Scientist: A tryptophan on one of the target's helices lies beside an exposed strand, and the nanobody covers both. The target is a STAS/SEC14 domain-containing protein from Ramlibacter henchirensis.

Target: MSHTPCCLGYAGTVAYTCEIELRPDHVRAAIAGSGTVEEFISMVQWLGARSVTWRSSVLLVDLRGVETVYTFTEQLMIGRAVGVNLRHLRRHAAVVRAERITHVGEKAAQHEGSPLRVFADEKEAAAWLFETD

Starting nanobody, numbered sequentially: QVQLVESGGGLVQPGGSLRLSCAASGFTISDYDIGWYRQAPGKQRELVARFFSPGIKEYADSVKGRFTISGDNAKNTVYLQMNSLKPEDTAVYYCNAQRFDFRTLKFIDDYWGQGTQVTVSS

Structure prediction before any mutation:
Amino acid sequence: MSHTPCCLGYAGTVAYTCEIELRPDHVRAAIAGSGTVEEFISMVQWLGARSVTWRSSVLLVDLRGVETVYTFTEQLMIGRAVGVNLRHLRRHAAVVRAERITHVGEKAAQHEGSPLRVFADEKEAAAWLFETD
Amino acid sequence: QVQLVESGGGLVQPGGSLRLSCAASGFTISDYDIGWYRQAPGKQRELVARFFSPGIKEYADSVKGRFTISGDNAKNTVYLQMNSLKPEDTAVYYCNAQRFDFRTLKFIDDYWGQGTQVTVSS
Repeated sequence: MSHTPCCLGYAGTVAYTCEIELRPDHVRAAIAGSGTVEEFISMVQWLGARSVTWRSSVLLVDLRGVETVYTFTEQLMIGRAVGVNLRHLRRHAAVVRAERITHVGEKAAQHEGSPLRVFADEKEAAAWLFETD
Repeated sequence: QVQLVESGGGLVQPGGSLRLSCAASGFTISDYDIGWYRQAPGKQRELVARFFSPGIKEYADSVKGRFTISGDNAKNTVYLQMNSLKPEDTAVYYCNAQRFDFRTLKFIDDYWGQGTQVTVSS
């Protein structure tokens, strides 16, 4: 049978959850849970399609609730997916747990033309997102 | 045949609560992105909240912390719990369903319910 994309859990559970708040000056998405790299990429694809409808082109993604630790290759795959699907945004930032910062996904996204930056602190991410100069 | 039927609207005092229901038929809500929009007289229809059955939720800033969207797959129904209602929440509330097509990476289908009136009057 066909494979169910990410956010659809087996036996009624969800691999990843995503709570999105449409704020006046940016969008905030909080992702939590665990799943395969393919499930995470499916969520990135969904966000890419949904975000074209948002009034803001500035996105903050809080990934500190993500339990899965992805390999180097998987981080490259995620970064490329972000680059392809979210490059229409003016800026987007990811907030990750400090011990998980590698910048692998950030560099891969930038090579695909996405203005992604990764932070360990949400206040720093927000400060960067709203820089005008 | 696709159908969305809203219910649960009514008159309520400021600070009160209502629960809106959107009962779907002709498709399974877990396959659709379902949301609530509202339109006050003389205003454009605006997004309130959206739910994609696998746990994706999207809220307008004006309702954060007061409204909660949820789904019940067994009843094929999406709910909007509205707490701490304000006069500015007065509007006709519409249910909408779209489907994300993973082949094209685009939203397709665009189904709407008939709407249910919510009136918050002091």

Colleague: That is target Trp46, contacted by the binder's CDR2 and CDR3. CDR2 also pairs backbones with the strand at target Cys18, Ile20 and Leu22. All structures and binding changes here are computed from a model's assessment of each interface, not measured.

Scientist: What about methionine in place of Glu58? This CDR2 glutamate lies against target Ile20, Leu22 and Arg50 and hydrogen-bonds to Trp54.

Colleague: The variant ranks far worse, with no reliable pose. Losing the hydrogen bond and a negative charge near target Arg50 may be responsible.

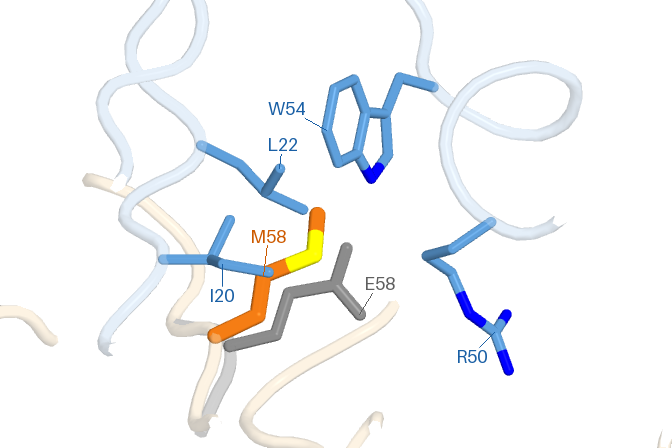
Methionine in place of Glu58, overlaid on the earlier pose near target Ile20, Leu22, Arg50 and Trp54, with the old side chain gray, the new orange and target residues blue. Throughout, dashed lines are the polar contacts of just the one model drawn; the text follows the consensus of the predictions, so the two can differ.

Scientist: Take asparagine in place of Gly55, which pairs with target Cys18, and histidine in place of Phe102, a CDR3 residue touching target Ser42.

Colleague: This is expected to enhance affinity and becomes the current lead. Asn55 keeps the pairing and adds a hydrogen bond to target Tyr16's backbone, while His102 still meets Ser42. The extra bond plausibly helps, though either mutation could contribute.

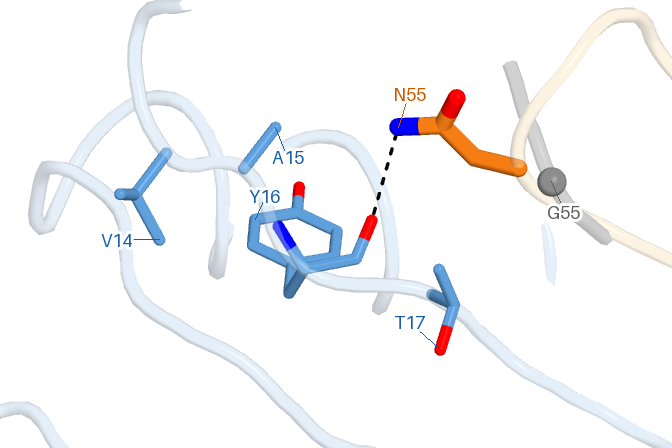
Asparagine in place of Gly55, near target Val14, Ala15, Tyr16 and Thr17.

Scientist: Suppose we put arginine in place of Lys57, glutamate in place of Gln98 and glutamate in place of Asp110. Lys57 pairs with target Cys18 and Ile20; in CDR3, Gln98 hydrogen-bonds to target Arg50 and Asp110 has no lasting contact.

Colleague: The variant ranks better, so all three stay. Arg57 adds contact with target Glu19, Glu98 forms a salt bridge with target Arg50, and Glu110 stays free. Complementary charges probably help.

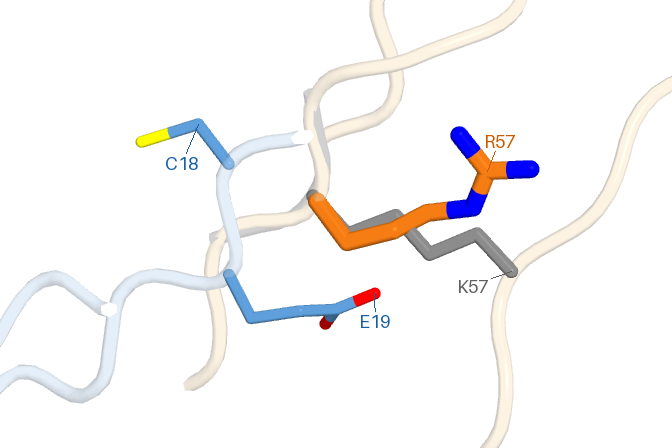
Arginine in place of Lys57, beside target Cys18 and Glu19.

Scientist: And valine in place of Ile56, lysine in place of His102 and asparagine in place of Phe107? Ile56 touches target Cys18 and Trp46, His102 grazes Ser42 and Gln45, and Phe107 covers Trp46, Ala49 and Arg50.

Colleague: Together they are expected to reduce affinity. The pose shifts, and Val56 adds target Ile20 and Met43, but Lys102 and Asn107 disengage. Binder Asp33 loses its bonds to target Trp46 and Arg50. Uncovering the helix may outweigh the gains.

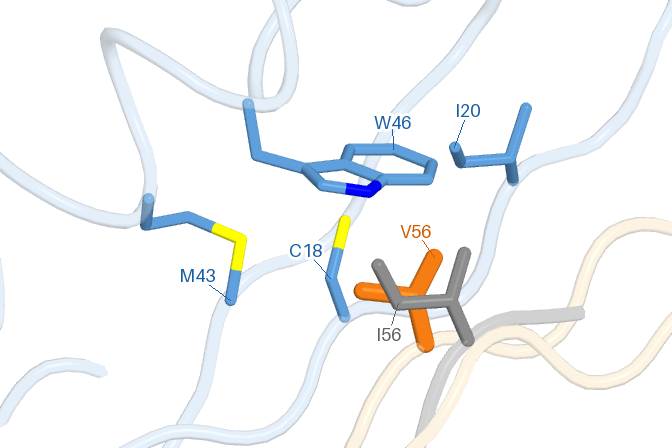
Valine in place of Ile56, among target Cys18, Ile20, Met43 and Trp46.

Scientist: The binder's own Arg50, in CDR2, presses against target Arg50 despite their like charges. What about tyrosine in place of binder Arg50?

Colleague: It ranks far worse, and the model cannot place it confidently. Removing apparent repulsion is not enough. The arginine might organize nearby binder acids, but the target contacts don't explain this.

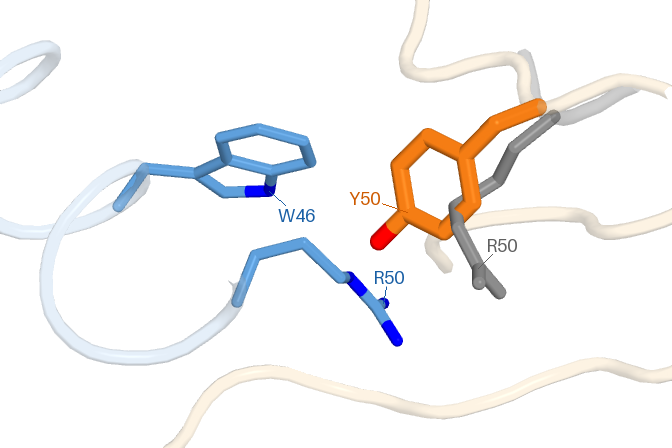
Tyrosine in place of binder Arg50, overlaid on the earlier pose near target Trp46 and Arg50.

Scientist: What does glutamate in place of Phe107 do, where the ring covers target Trp46, Ala49 and Arg50?

Colleague: It is expected to reduce affinity sharply. Glu107 finds no steady partner, even in target Arg50. The pose moves, and binder Asp33 again loses its bonds. This position probably needs a nonpolar side chain.

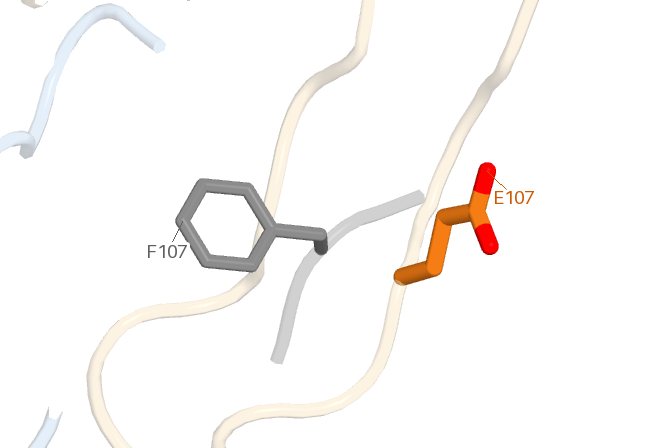
Glutamate in place of Phe107, with the old binder overlaid on the new pose and no target residue close enough to draw.

Scientist: Consider alanine in place of Ser53, methionine in place of Glu58 and arginine in place of Lys106. Of these, only Glu58 engages the target, at Ile20, Leu22 and Trp54.

Colleague: This ranks better and becomes the current lead. In a shifted pose, Met58 nestles against those same hydrophobic residues, and binder Phe52 reaches target Arg50. Ala53 and Arg106 make no steady contact. Methionine fared badly alone in the starting design, so context seems to matter; perhaps Glu98, introduced since, makes the charge at 58 dispensable.

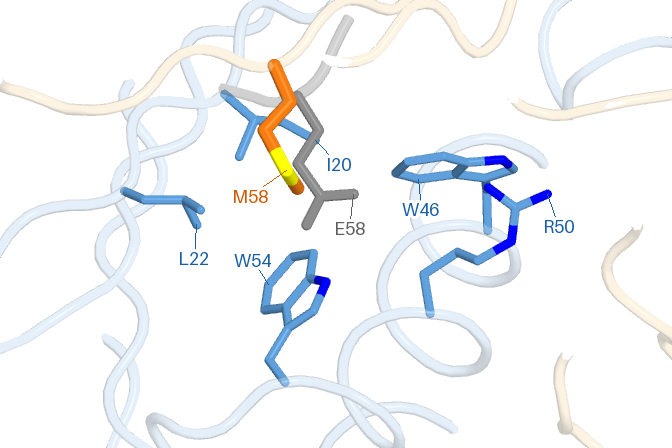
Methionine in place of Glu58, among target Ile20, Leu22, Trp46, Arg50 and Trp54.

Scientist: What about leucine in place of Asp31, glutamine in place of Asp33 and leucine in place of Ile56? In CDR1, Asp31 is unengaged and Asp33 salt-bridges target Arg50. Ile56 touches target Cys18, Met43 and Trp46.

Colleague: That variant ranks far worse and yields no trustworthy complex. Neutralizing Asp33 could be costly, as could leucine's different branching, but the effects cannot be separated.

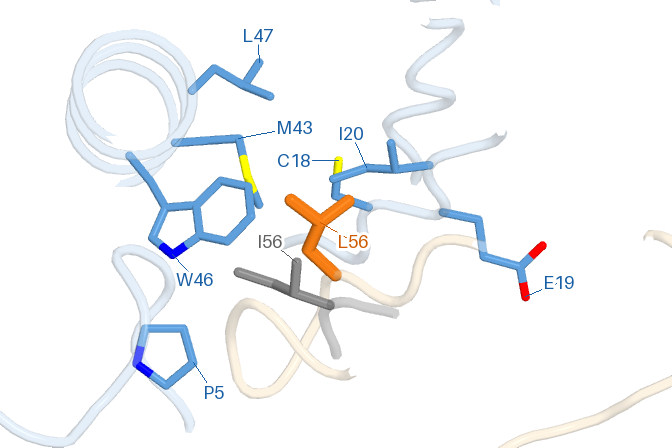
Leucine in place of Ile56, overlaid on the earlier pose near target Cys18, Ile20, Met43 and Trp46.

Scientist: Take valine in place of Ala53, tyrosine in place of Asn55 and isoleucine in place of Arg57. Ala53 has no partner, Asn55 touches target Val14 and Thr17 and bonds to Tyr16 and Cys18, and Arg57 pairs with the strand and salt-bridges Glu19.

Colleague: A large drop in affinity is predicted, and the pose is uncertain. Crowding or lost polar bonds along the strand could explain it.

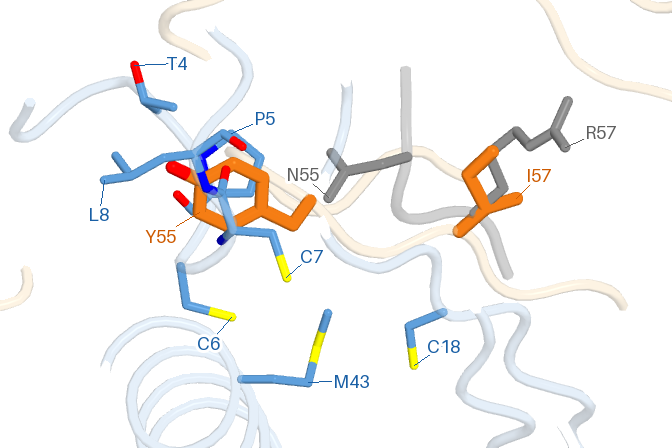
Tyrosine in place of Asn55 and isoleucine in place of Arg57, overlaid on the earlier pose near target Pro5, Cys7, Cys18 and Met43.

Scientist: How about glutamate in place of Asp33, target Arg50's partner, and serine in place of Asn55, which bonds to target Tyr16 and Cys18?

Colleague: The pair ranks worse. The pose shifts, and Glu33 keeps the salt bridge and gains target Trp46, but Ser55 retains only the Cys18 pairing. Serine may be too short to reach Tyr16, though binder Phe52 and Phe100 also leave target Arg50.

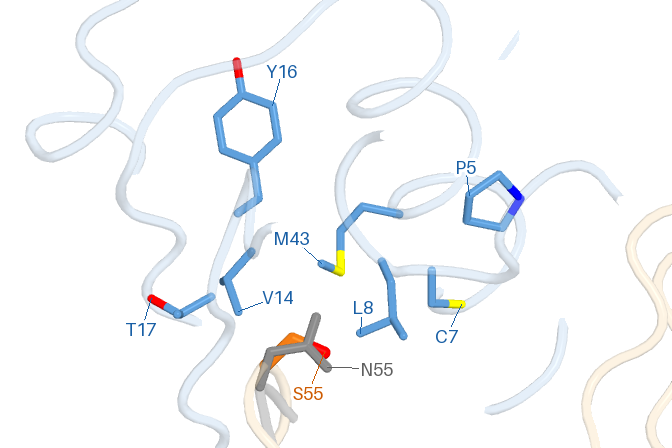
Serine in place of Asn55, near target Val14, Tyr16 and Thr17.

Scientist: And tryptophan in place of the unengaged Asp31, with leucine in place of Met58, which rests on target Ile20, Leu22 and Trp54?

Colleague: This is expected to reduce affinity greatly, with no dependable pose. Branched leucine may fit less well than flexible methionine, or the bulky tryptophan may disturb CDR1.

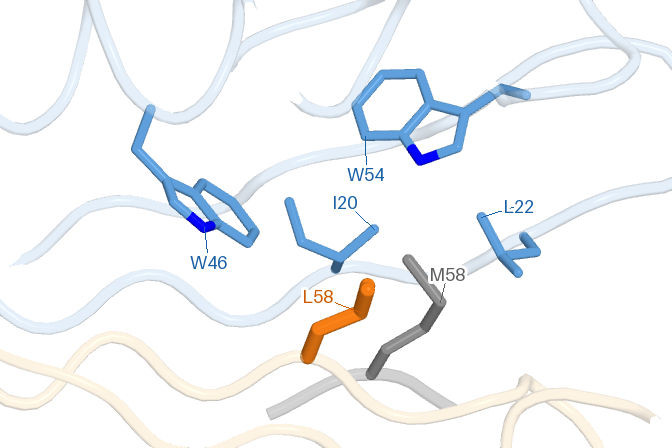
Leucine in place of Met58, near target Ile20, Leu22, Trp46 and Trp54.

Scientist: His102 now has no steady contact. What happens with phenylalanine in place of His102, restoring the original residue?

Colleague: It ranks far worse, although Phe102 reaches target Thr4, Pro5, Trp46, Ala49 and Arg50. The contacts don't explain the loss; touching more of the target is no guarantee.

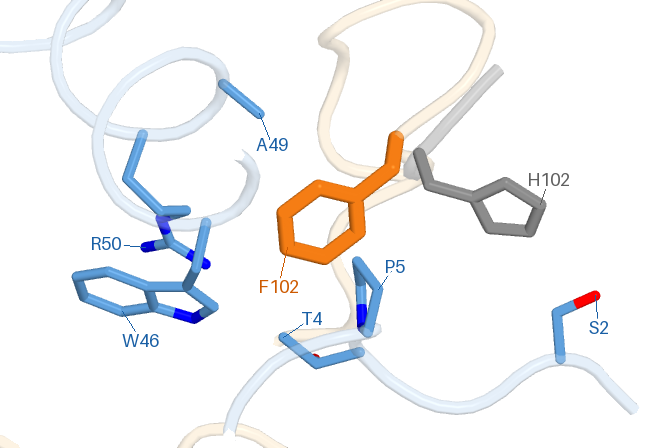
Phenylalanine in place of His102, near target Thr4, Pro5, Trp46, Ala49 and Arg50.

Scientist: What about tyrosine in place of Arg57, which pairs with target Cys18 and Ile20 and salt-bridges Glu19?

Colleague: That mutation alone is expected to reduce affinity steeply, leaving the binder's placement unresolved. Tyrosine could still pair through its backbone, so the long, positive side chain probably matters.

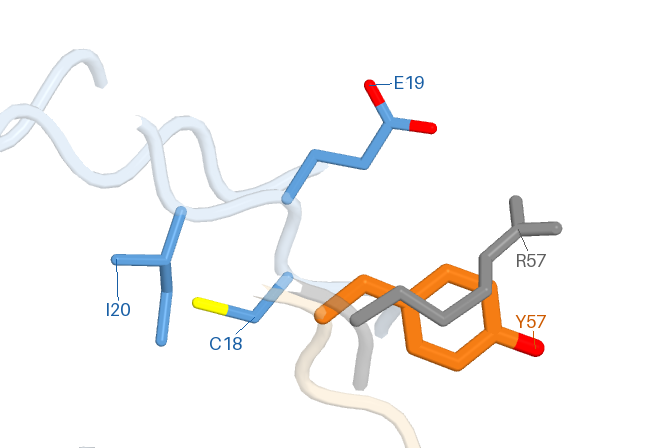
Tyrosine in place of Arg57, overlaid on the earlier pose beside target Cys18, Glu19 and Ile20.

Scientist: Consider valine in place of Phe52, which lies on target Trp46 and Arg50, with histidine in place of Arg57, target Glu19's partner.

Colleague: The variant ranks far worse, without a credible docking. Valine offers the helix less surface, and mostly neutral histidine is a poor salt-bridge partner. Either could be responsible.

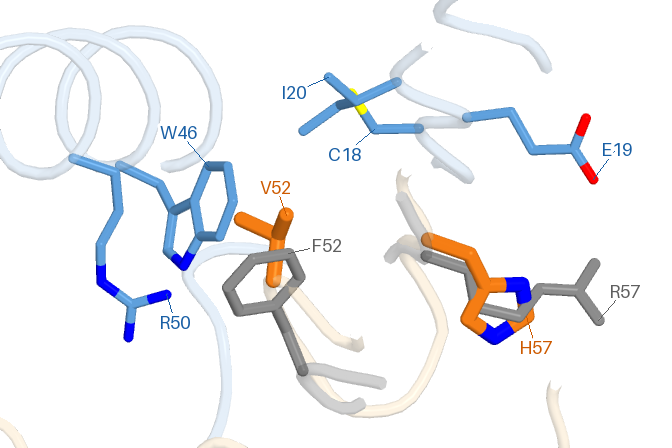
Valine in place of Phe52 and histidine in place of Arg57, overlaid on the earlier pose near target Glu19, Trp46 and Arg50.

Scientist: And isoleucine in place of Phe107, which now touches only target Thr53?

Colleague: It is expected to enhance affinity and becomes the current lead. Ile107 keeps Thr53, binder Glu98 regains its salt bridge with target Arg50, and His102 meets target His3. A smaller side chain that remains nonpolar may let CDR3 settle better.

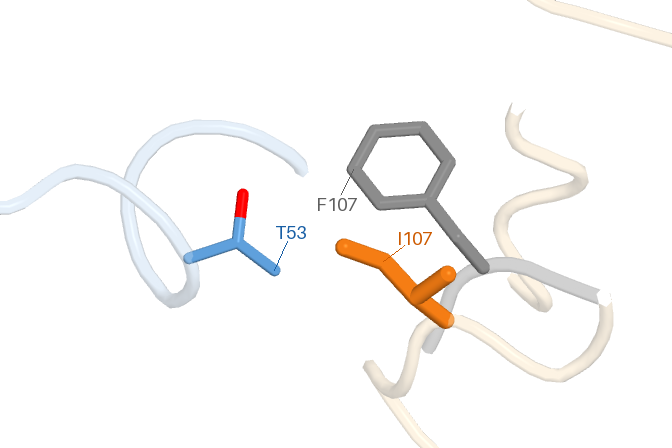
Isoleucine in place of Phe107, beside target Thr53.

Scientist: Which design comes out best overall?

Colleague: That one, which ranks far better than the start and has a confidently predicted interface.

Final nanobody: QVQLVESGGGLVQPGGSLRLSCAASGFTISDYDIGWYRQAPGKQRELVARFFAPNIRMYADSVKGRFTISGDNAKNTVYLQMNSLKPEDTAVYYCNAERFDHRTLRIIDEYWGQGTQVTVSS

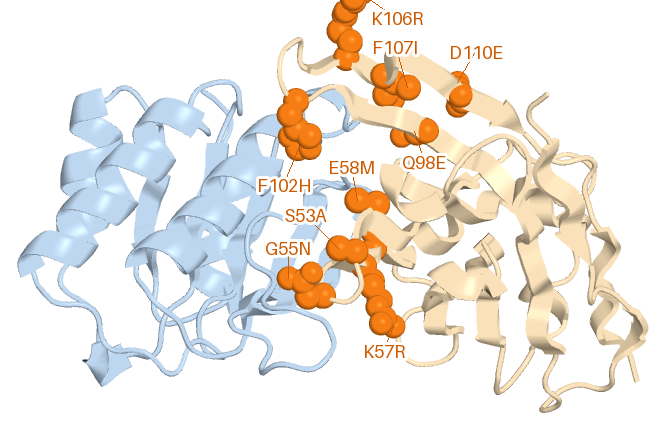
The final complex, with the target pale blue, the binder pale orange and side chains that differ from the start as orange spheres.

Scientist: So what does this target want from a binder?

Colleague: The predictions favor backbone pairing of binder Asn55, Arg57, Tyr59 and Asp61 along the target strand, with asparagine reaching Tyr16 and a long, positive side chain at 57 near Glu19. They favor hydrophobic cover: binder Phe52 and Ile56 on target Trp46, Met58 on Ile20, Leu22 and Trp54 in this background, and Phe100, Leu105 and Ile107 along the helix from Ala49 to Thr53. Target Arg50 is best met by acids at binder positions 33 and 98.

They disfavor glutamate at binder position 107, tyrosine at 50 or 57 and, in the later design, phenylalanine at 102. Hydrophobic replacements for Asp31 also fare poorly, though only alongside other mutations.